User: The target is a DUF2288 domain-containing protein from Pasteurellaceae.

Target sequence: MQTDKTTNLNQQTAKIHWHELQPHFARGKVLYIDPDLDLLEVAQAMVQDNSRYIAALIAQKRLYAVTETQARQFYQDNQLMWAVVLAPWVLAQPVAETLQ

Starting nanobody, numbered sequentially rather than by an antibody scheme: QLQLVESGGGLVQAGGSLRLSCTASGSTNGMGWFRQGPGKEREFVASINRNGDRTYYVDSVKGRFTISRDNAKNTLYLQMNSLKSEDTAVYYCAAVVMSPTEFFLHWGKGTRVTVSS

Structure prediction before any mutation:
Amino acid sequence: MQTDKTTNLNQQTAKIHWHELQPHFARGKVLYIDPDLDLLEVAQAMVQDNSRYIAALIAQKRLYAVTETQARQFYQDNQLMWAVVLAPWVLAQPVAETLQ
Amino acid sequence: QLQLVESGGGLVQAGGSLRLSCTASGSTNGMGWFRQGPGKEREFVASINRNGDRTYYVDSVKGRFTISRDNAKNTLYLQMNSLKSEDTAVYYCAAVVMSPTEFFLHWGKGTRVTVSS
């Protein structure tokens, strides 16, 4: 039943501020997800190993490891992020509504 | 550092066949083939997931090309049948690596396929 899978993924997501993600970034474990993408859809594609979709996102620079430059900006702003854990990674994207 | 080595390219007459190979120096997640024709952007051709049980193709090659992999040998294949002149391109192997120490899309140097009439 789709509700159980969707509820489980939603229970794995959180709004957290960048300062809470900084230790994970320091270990190289935070992946940036383009804020125009559905974070849960990307996470599900990674779980399902959808090779065409994931390769396309990486090639388009819509999925990549958070850069040092971005992390400095996120740290300065204490950027609010949507995040989901997909071990060993944390997938994160800026919360657009809070930044506006 | 992951290395991808393509082979199997060459000159072939239209209607002919070629088999491309790509050997990776280590384990990968999804792998695939892209191609770049003269004056064109690199385009997706085919991909296969880590376990080899799901494949994806661009419409123009469906029924003619078959992607496969042998994980014991870290090798990706593309069987290319019924080749057409529009299949002429440099074919690039691509691999996604998602491990505790690495996350990237890596590209091979390419192998040239030329289809003559």

Expert: Every structure and outcome here comes from computational prediction, with nothing measured in an assay.

User: What does N51S do to the binder?

Expert: Predicted binding is essentially unchanged, so the starting design stays. Neither version is placed reliably on the target, which leaves no contacts to compare.

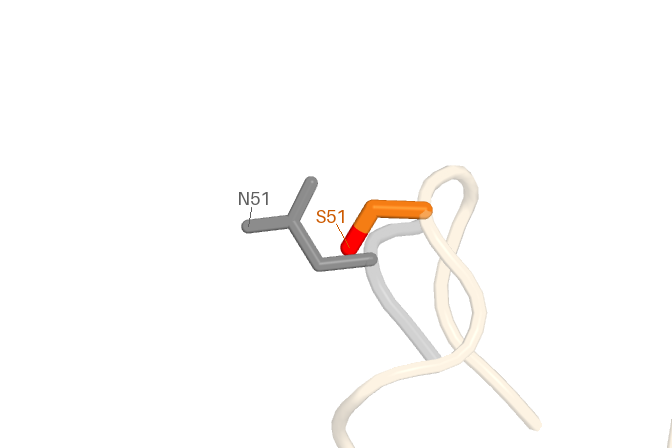
N51S is shown with the old side chain gray and the new one orange; target residues, blue in close-ups, are too distant to appear here. Only one of the repeated predictions is pictured each time, with dashes for its possible hydrogen bonds; the text follows the consensus of the predictions, so the two can differ.

User: What about E102V?

Expert: It reduces predicted binding and is dropped. Valine removes a negative charge from the binder, but both poses are uncertain, so the cause is unclear.

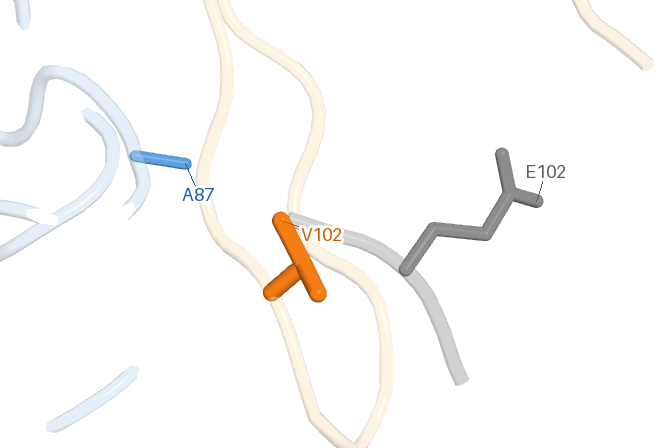
E102V is shown near target Ala87, with the old binder laid onto the new pose.

User: And N51F+P100N?

Expert: Predicted binding stays about level, and neither mutation is kept. Binder Phe51 finds no consistent partner, while Asn100 makes a backbone hydrogen bond to target Lys29, with no evident benefit overall.

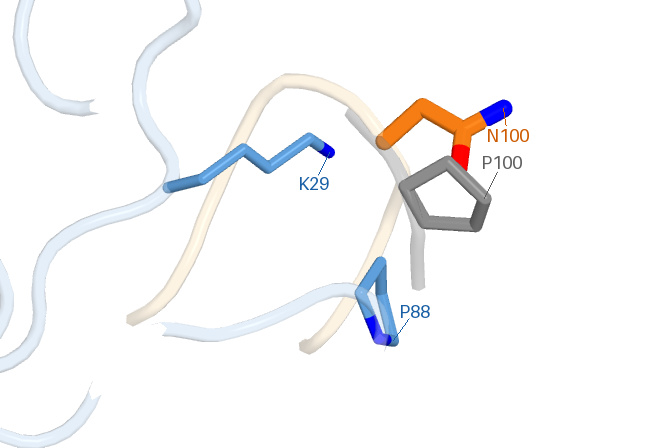
P100N is shown with target Lys29 and Pro88.

User: What happens with R54K?

Expert: Predicted binding improves, making this the best design so far. Binder Lys54 donates a hydrogen bond to the backbone of target Gln48, in a helix. Lysine's compact charged tip may fit there better than arginine's broad one, though the starting pose is too uncertain for a direct comparison.

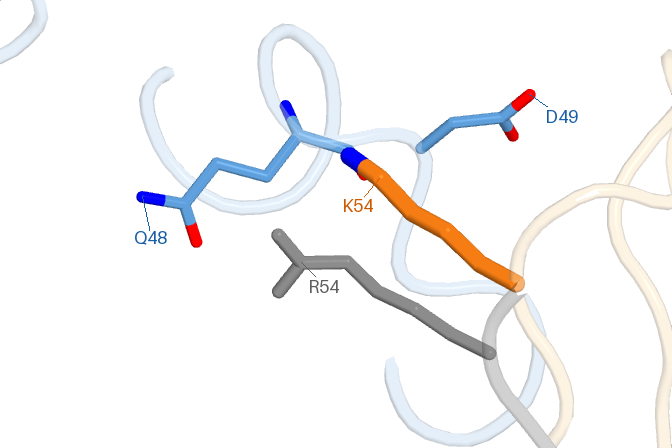
R54K is shown with target Gln48 and Asp49.

User: How does S99T+F104G fare?

Expert: It improves predicted binding greatly, and both mutations are carried forward. Before and after, binder position 99 only grazes target Trp89, and position 104 only grazes Ile58. Glycine may free the loop to seat neighboring binder Phe103, but this step cannot separate the two mutations.

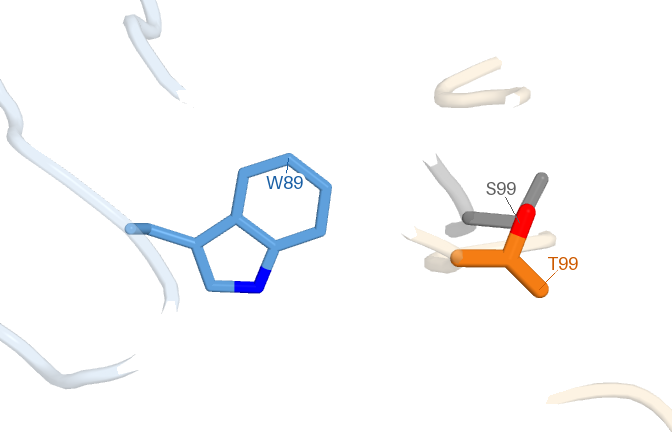
S99T is shown with target Trp89.

User: What does R50Y+T99D do?

Expert: Predicted binding is sharply reduced, so the pair is discarded. Binder position 50 keeps its backbone hydrogen bond to target Asp49, and position 99 still skims Trp89. Elsewhere, binder Met98 and Pro100 gain contacts with target Met46 and Trp89, but binder Ser47 loses its hydrogen bonds to target Ser51 and the Arg52 backbone. That loss may outweigh the gains.

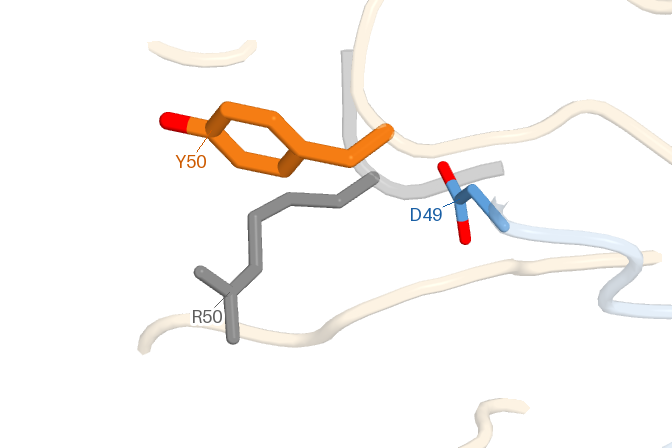
R50Y is shown with target Asp49.

User: And G30N+I48S?

Expert: This greatly reduces predicted binding and is not kept. Binder Gly30 and Ile48 had only marginal contact with target Ser51, yet the variant has no dependable placement. Losing a flexible glycine or a hydrophobic isoleucine might alter the nanobody's own shape.

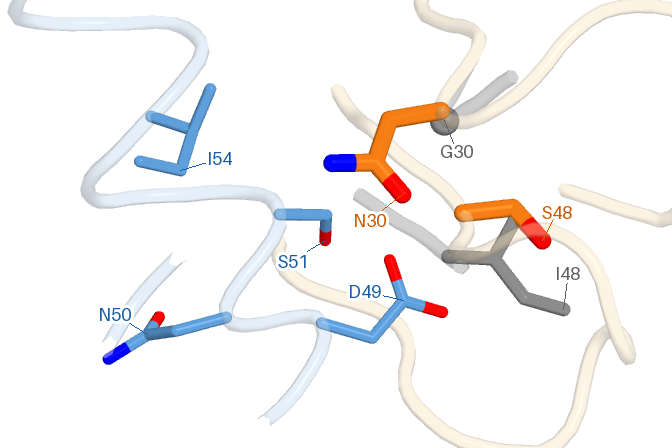
G30N+I48S is shown with target Asp49, Asn50, Ser51 and Ile54.

User: What about F103L?

Expert: The reduction in predicted binding is large, so Phe103 stays. Its ring lies against target Leu31, Ile58, Leu63, Tyr64 and Trp89, a hydrophobic patch formed mostly by strands. With leucine the pose becomes uncertain, suggesting that a smaller, nonaromatic side chain anchors the binder poorly.

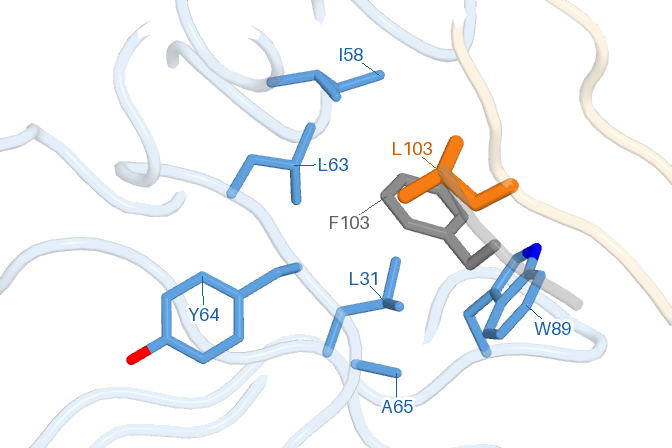
F103L is shown with target Leu31, Ile58, Leu63, Tyr64, Ala65 and Trp89.

User: How does Y56F+F103W compare?

Expert: Predicted binding is reduced, and the best design so far stands. Binder Phe56 retains tyrosine's contacts with target Asn50 and Arg52. Binder Trp103 reaches target Ala65 but loses Ile58. The larger ring may sit less well, although the missing hydroxyl at 56 could also matter.

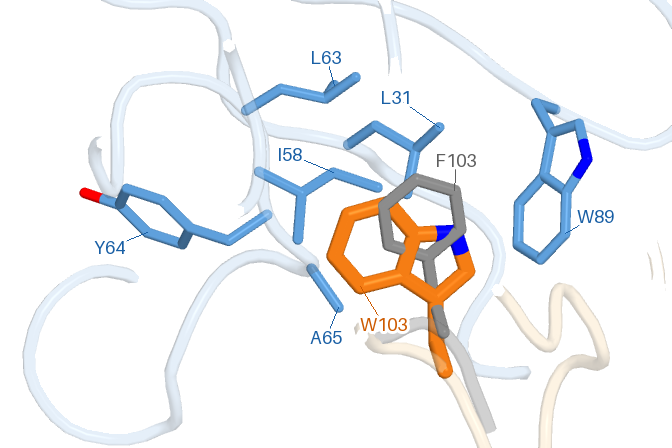
F103W is shown with target Leu31, Ile58, Leu63, Tyr64, Ala65 and Trp89.

User: What comes of V96I+T99Y?

Expert: Predicted binding is improved, and both mutations join the best design so far. Binder Ile96 keeps valine's contacts with target Ala55 and Ile58 and adds Ile54, while Tyr99, like threonine, only brushes Trp89. Isoleucine's extra carbon plausibly covers the hydrophobic helix face better, but neither mutation is tested alone.

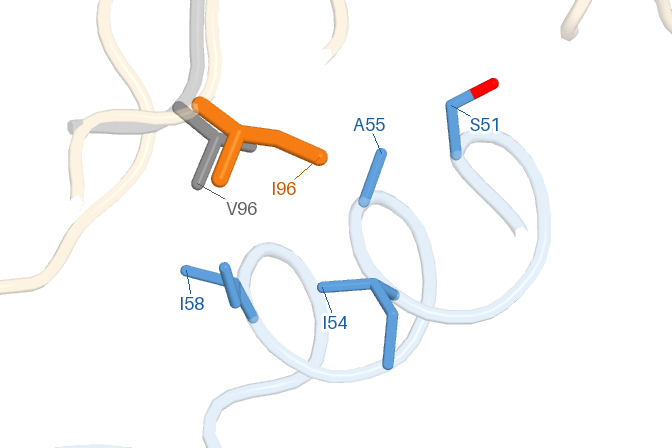
V96I is shown with target Ser51, Ile54, Ala55 and Ile58.

User: And L105F?

Expert: It strongly reduces predicted binding, so Leu105 remains. Leucine rests against target Ile58 and Ala59, whereas phenylalanine shifts to Ala55 and Ile58. A rigid ring seems to match this stretch of helix less well than a branched chain.

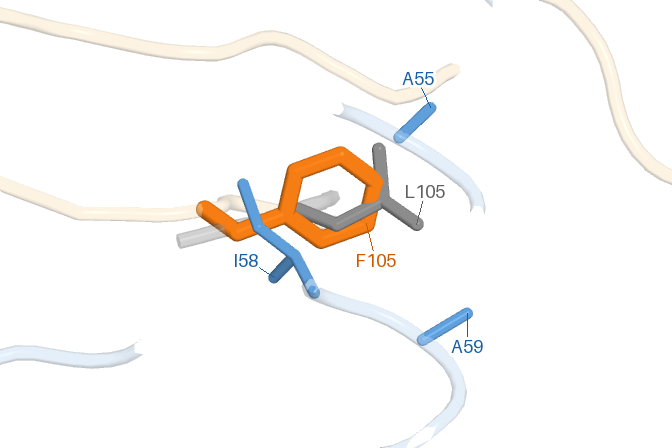
L105F is shown with target Ala55, Ile58 and Ala59.

User: What does Y56G do?

Expert: Predicted binding is reduced, and tyrosine is retained. Its ring lies along target Asn50 and Arg52, where glycine makes no lasting contact. Binder Asn49 gains a hydrogen bond to target Asp49, but binder Ser47 loses its hold on target Ser51 and Arg52. The ring may therefore also steady the nearby polar contacts.

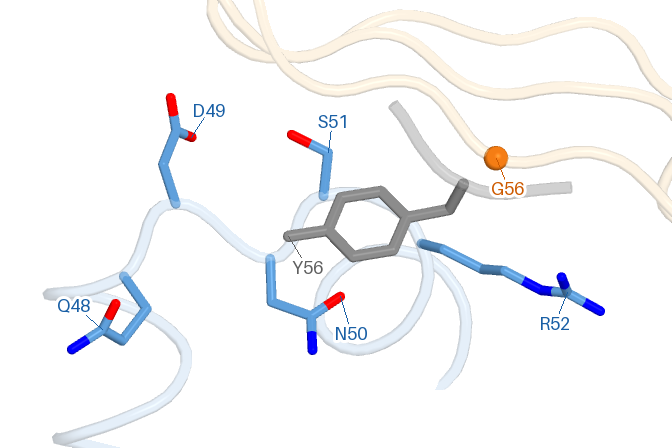
Y56G is shown with target Gln48, Asp49, Asn50, Ser51 and Arg52.

User: What about K54R+M98A?

Expert: The pair reduces predicted binding and is set aside. Binder Arg54 still bonds to the backbone of target Gln48, while position 98 trades target Met46 for Trp89. Losing methionine's reach may hurt, but lysine alone outranked arginine earlier, so either mutation could contribute.

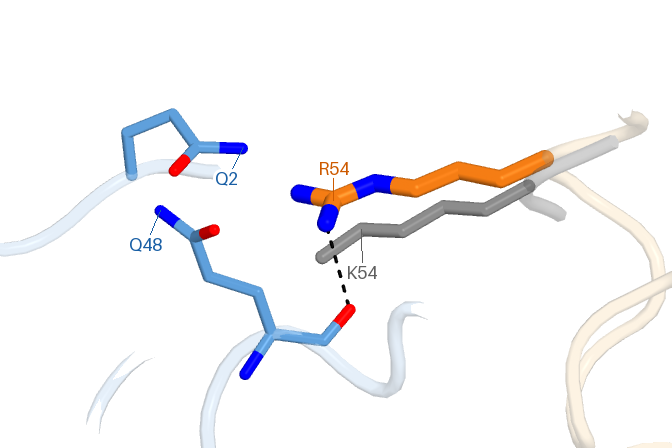
K54R is shown with target Gln2 and Gln48.

User: How does I96L+F103Y fare?

Expert: Predicted binding is greatly reduced, and neither is adopted. Binder Ile96 and Phe103 cover the target's helix face and hydrophobic patch, but the variant cannot be placed reliably. A hydroxyl in that nonpolar patch could be costly, as could altered branching at 96.

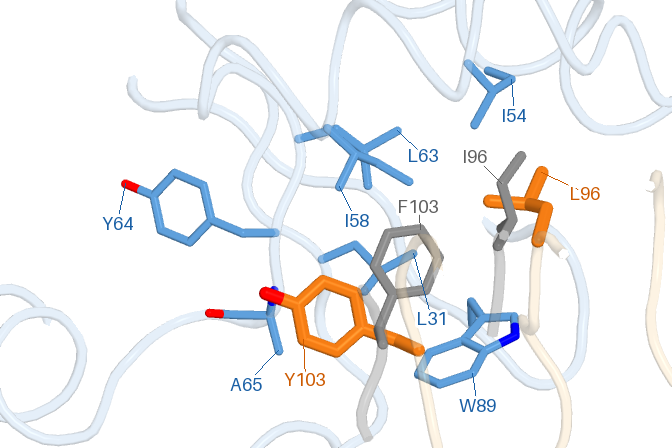
I96L+F103Y is shown with target Leu31, Ile54, Ile58, Leu63, Tyr64, Ala65 and Trp89.

User: And M98L+P100W?

Expert: This step reduces predicted binding steeply and is dropped. Binder position 98 again leaves target Met46 for Trp89. Binder Pro100 only skirts target Arg27, Gly28 and Lys29, whereas tryptophan presses against Lys29. That contact may not repay the loss of methionine's packing or proline's stiffening of the loop.

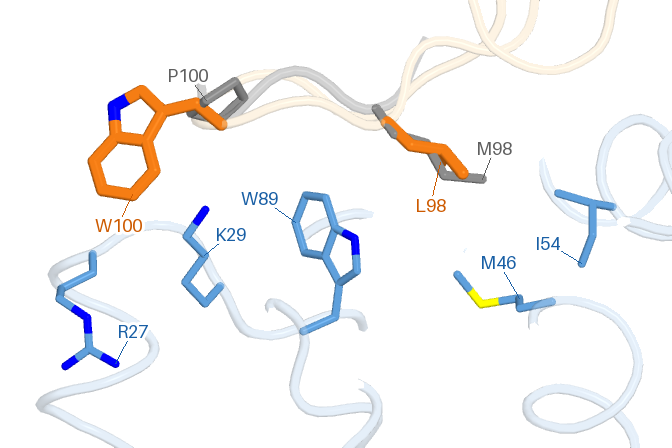
M98L+P100W is shown with target Arg27, Lys29, Met46, Ile54 and Trp89.

User: What happens with Y56R+Y99L?

Expert: Predicted binding is much reduced, leaving the best design so far in place. Binder Arg56 touches target Arg52 but loses Asn50, and Leu99 stays at the fringe of Trp89. As with Y56G, binder Asn49 gains a hydrogen bond to target Asp49 while binder Ser47 loses its bonds. Bringing two arginines together may be unfavorable, though Y99L could share the cost.

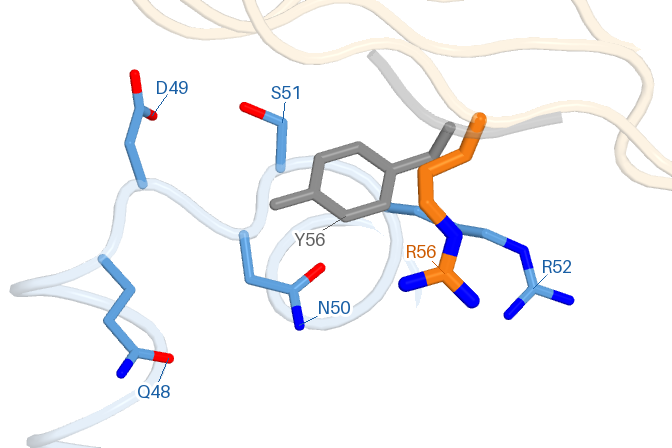
Y56R is shown with target Gln48, Asp49, Asn50, Ser51 and Arg52.

User: What does G104W do?

Expert: It brings a large reduction in predicted binding, so Gly104 stays. Both residues hardly reach target Ile58, so contacts do not explain it. Together with the gain from S99T+F104G, it suggests that the loop needs smallness or flexibility here.

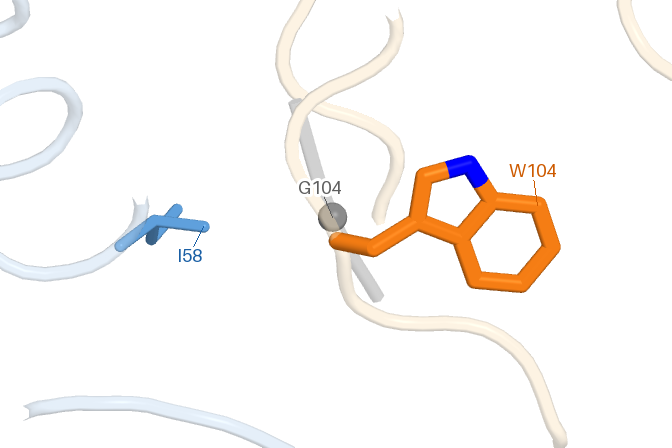
G104W is shown with target Ile58.

User: What about F103L on the best design so far?

Expert: Predicted binding is reduced, though less severely than before, and Phe103 is kept. This time leucine is modelled against target Leu31, Ile58, Leu63 and Tyr64, but it misses Trp89. It appears too small to span the whole patch.

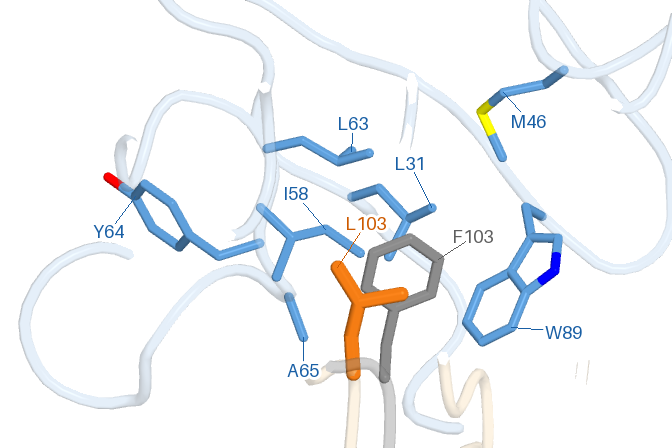
F103L is shown with target Leu31, Met46, Ile58, Leu63, Tyr64, Ala65 and Trp89.

User: And N49Y+Y56F?

Expert: Predicted binding is heavily reduced, and the pair is rejected. Binder position 49 leaves target Asp49 to contact Ser51 and hydrogen-bond with Asn50, while binder Phe56 keeps only Arg52. Binder Ser47 again loses its bonds to target Ser51 and Arg52. The bulky Tyr49 may crowd this region, but its effect is not isolated.

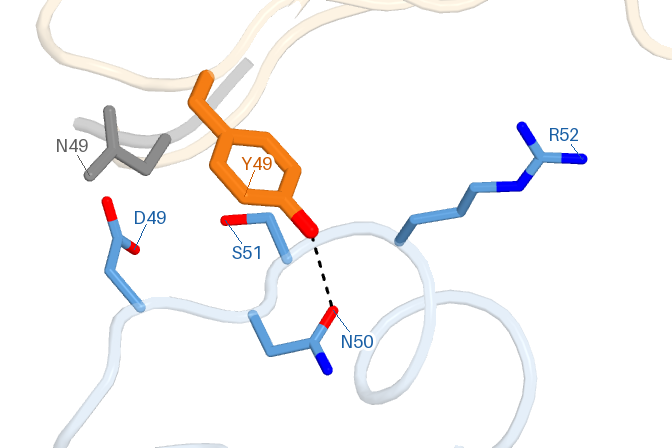
N49Y is shown with target Asp49, Asn50, Ser51 and Arg52.

User: Which design ranks best overall?

Expert: The variant carrying R54K+V96I+S99Y+F104G relative to the start. Its predicted binding is greatly improved, and its interface is modelled with confidence.

Its sequence: QLQLVESGGGLVQAGGSLRLSCTASGSTNGMGWFRQGPGKEREFVASINRNGDKTYYVDSVKGRFTISRDNAKNTLYLQMNSLKSEDTAVYYCAAIVMYPTEFGLHWGKGTRVTVSS

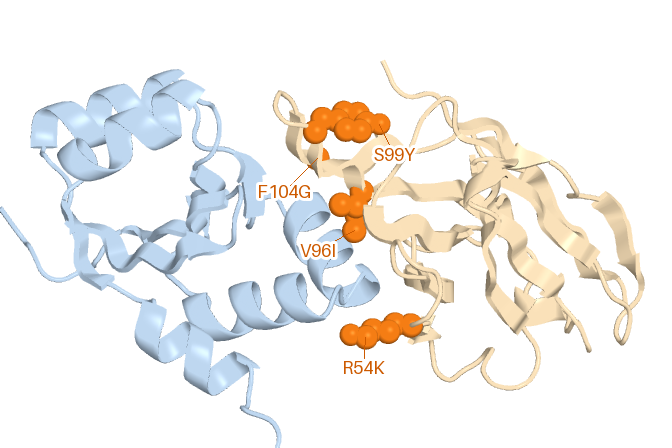
The whole complex is shown with the target pale blue, the binder pale orange and the side chains that differ from the start as orange spheres.

User: What does this target want from a binder?

Expert: The predictions favor closely fitted hydrophobic side chains beside a set of hydrogen bonds. Binder Phe103 spans target Leu31, Ile58, Leu63, Tyr64 and Trp89. Branched aliphatic residues, Ile96 and Leu105, cover the target helix from Ile54 to Ala59, and the binder's flexible Met98 reaches target Met46.

On the polar side, they favor a small Ser47 bonding to target Ser51 and the Arg52 backbone, Asn49 against target Asp49, Lys54 bonding to the target's Gln48 backbone, and Tyr56 along target Asn50 and Arg52. Binder Phe44 also lies against Arg52, and binder Arg50 and Tyr57 add backbone hydrogen bonds to target Asp49 and Arg52, respectively. Glycine is preferred at binder position 104 despite making little contact.

They disfavor leucine at binder position 103, bulky rings at 104 or 105, and removing the ring at 56. Tryptophan or tyrosine at 103 and replacements for Met98 also rank lower, though they appear only alongside other mutations. Every variant seen to lose the Ser47 hydrogen bonds has reduced predicted binding, even when it gains contacts elsewhere.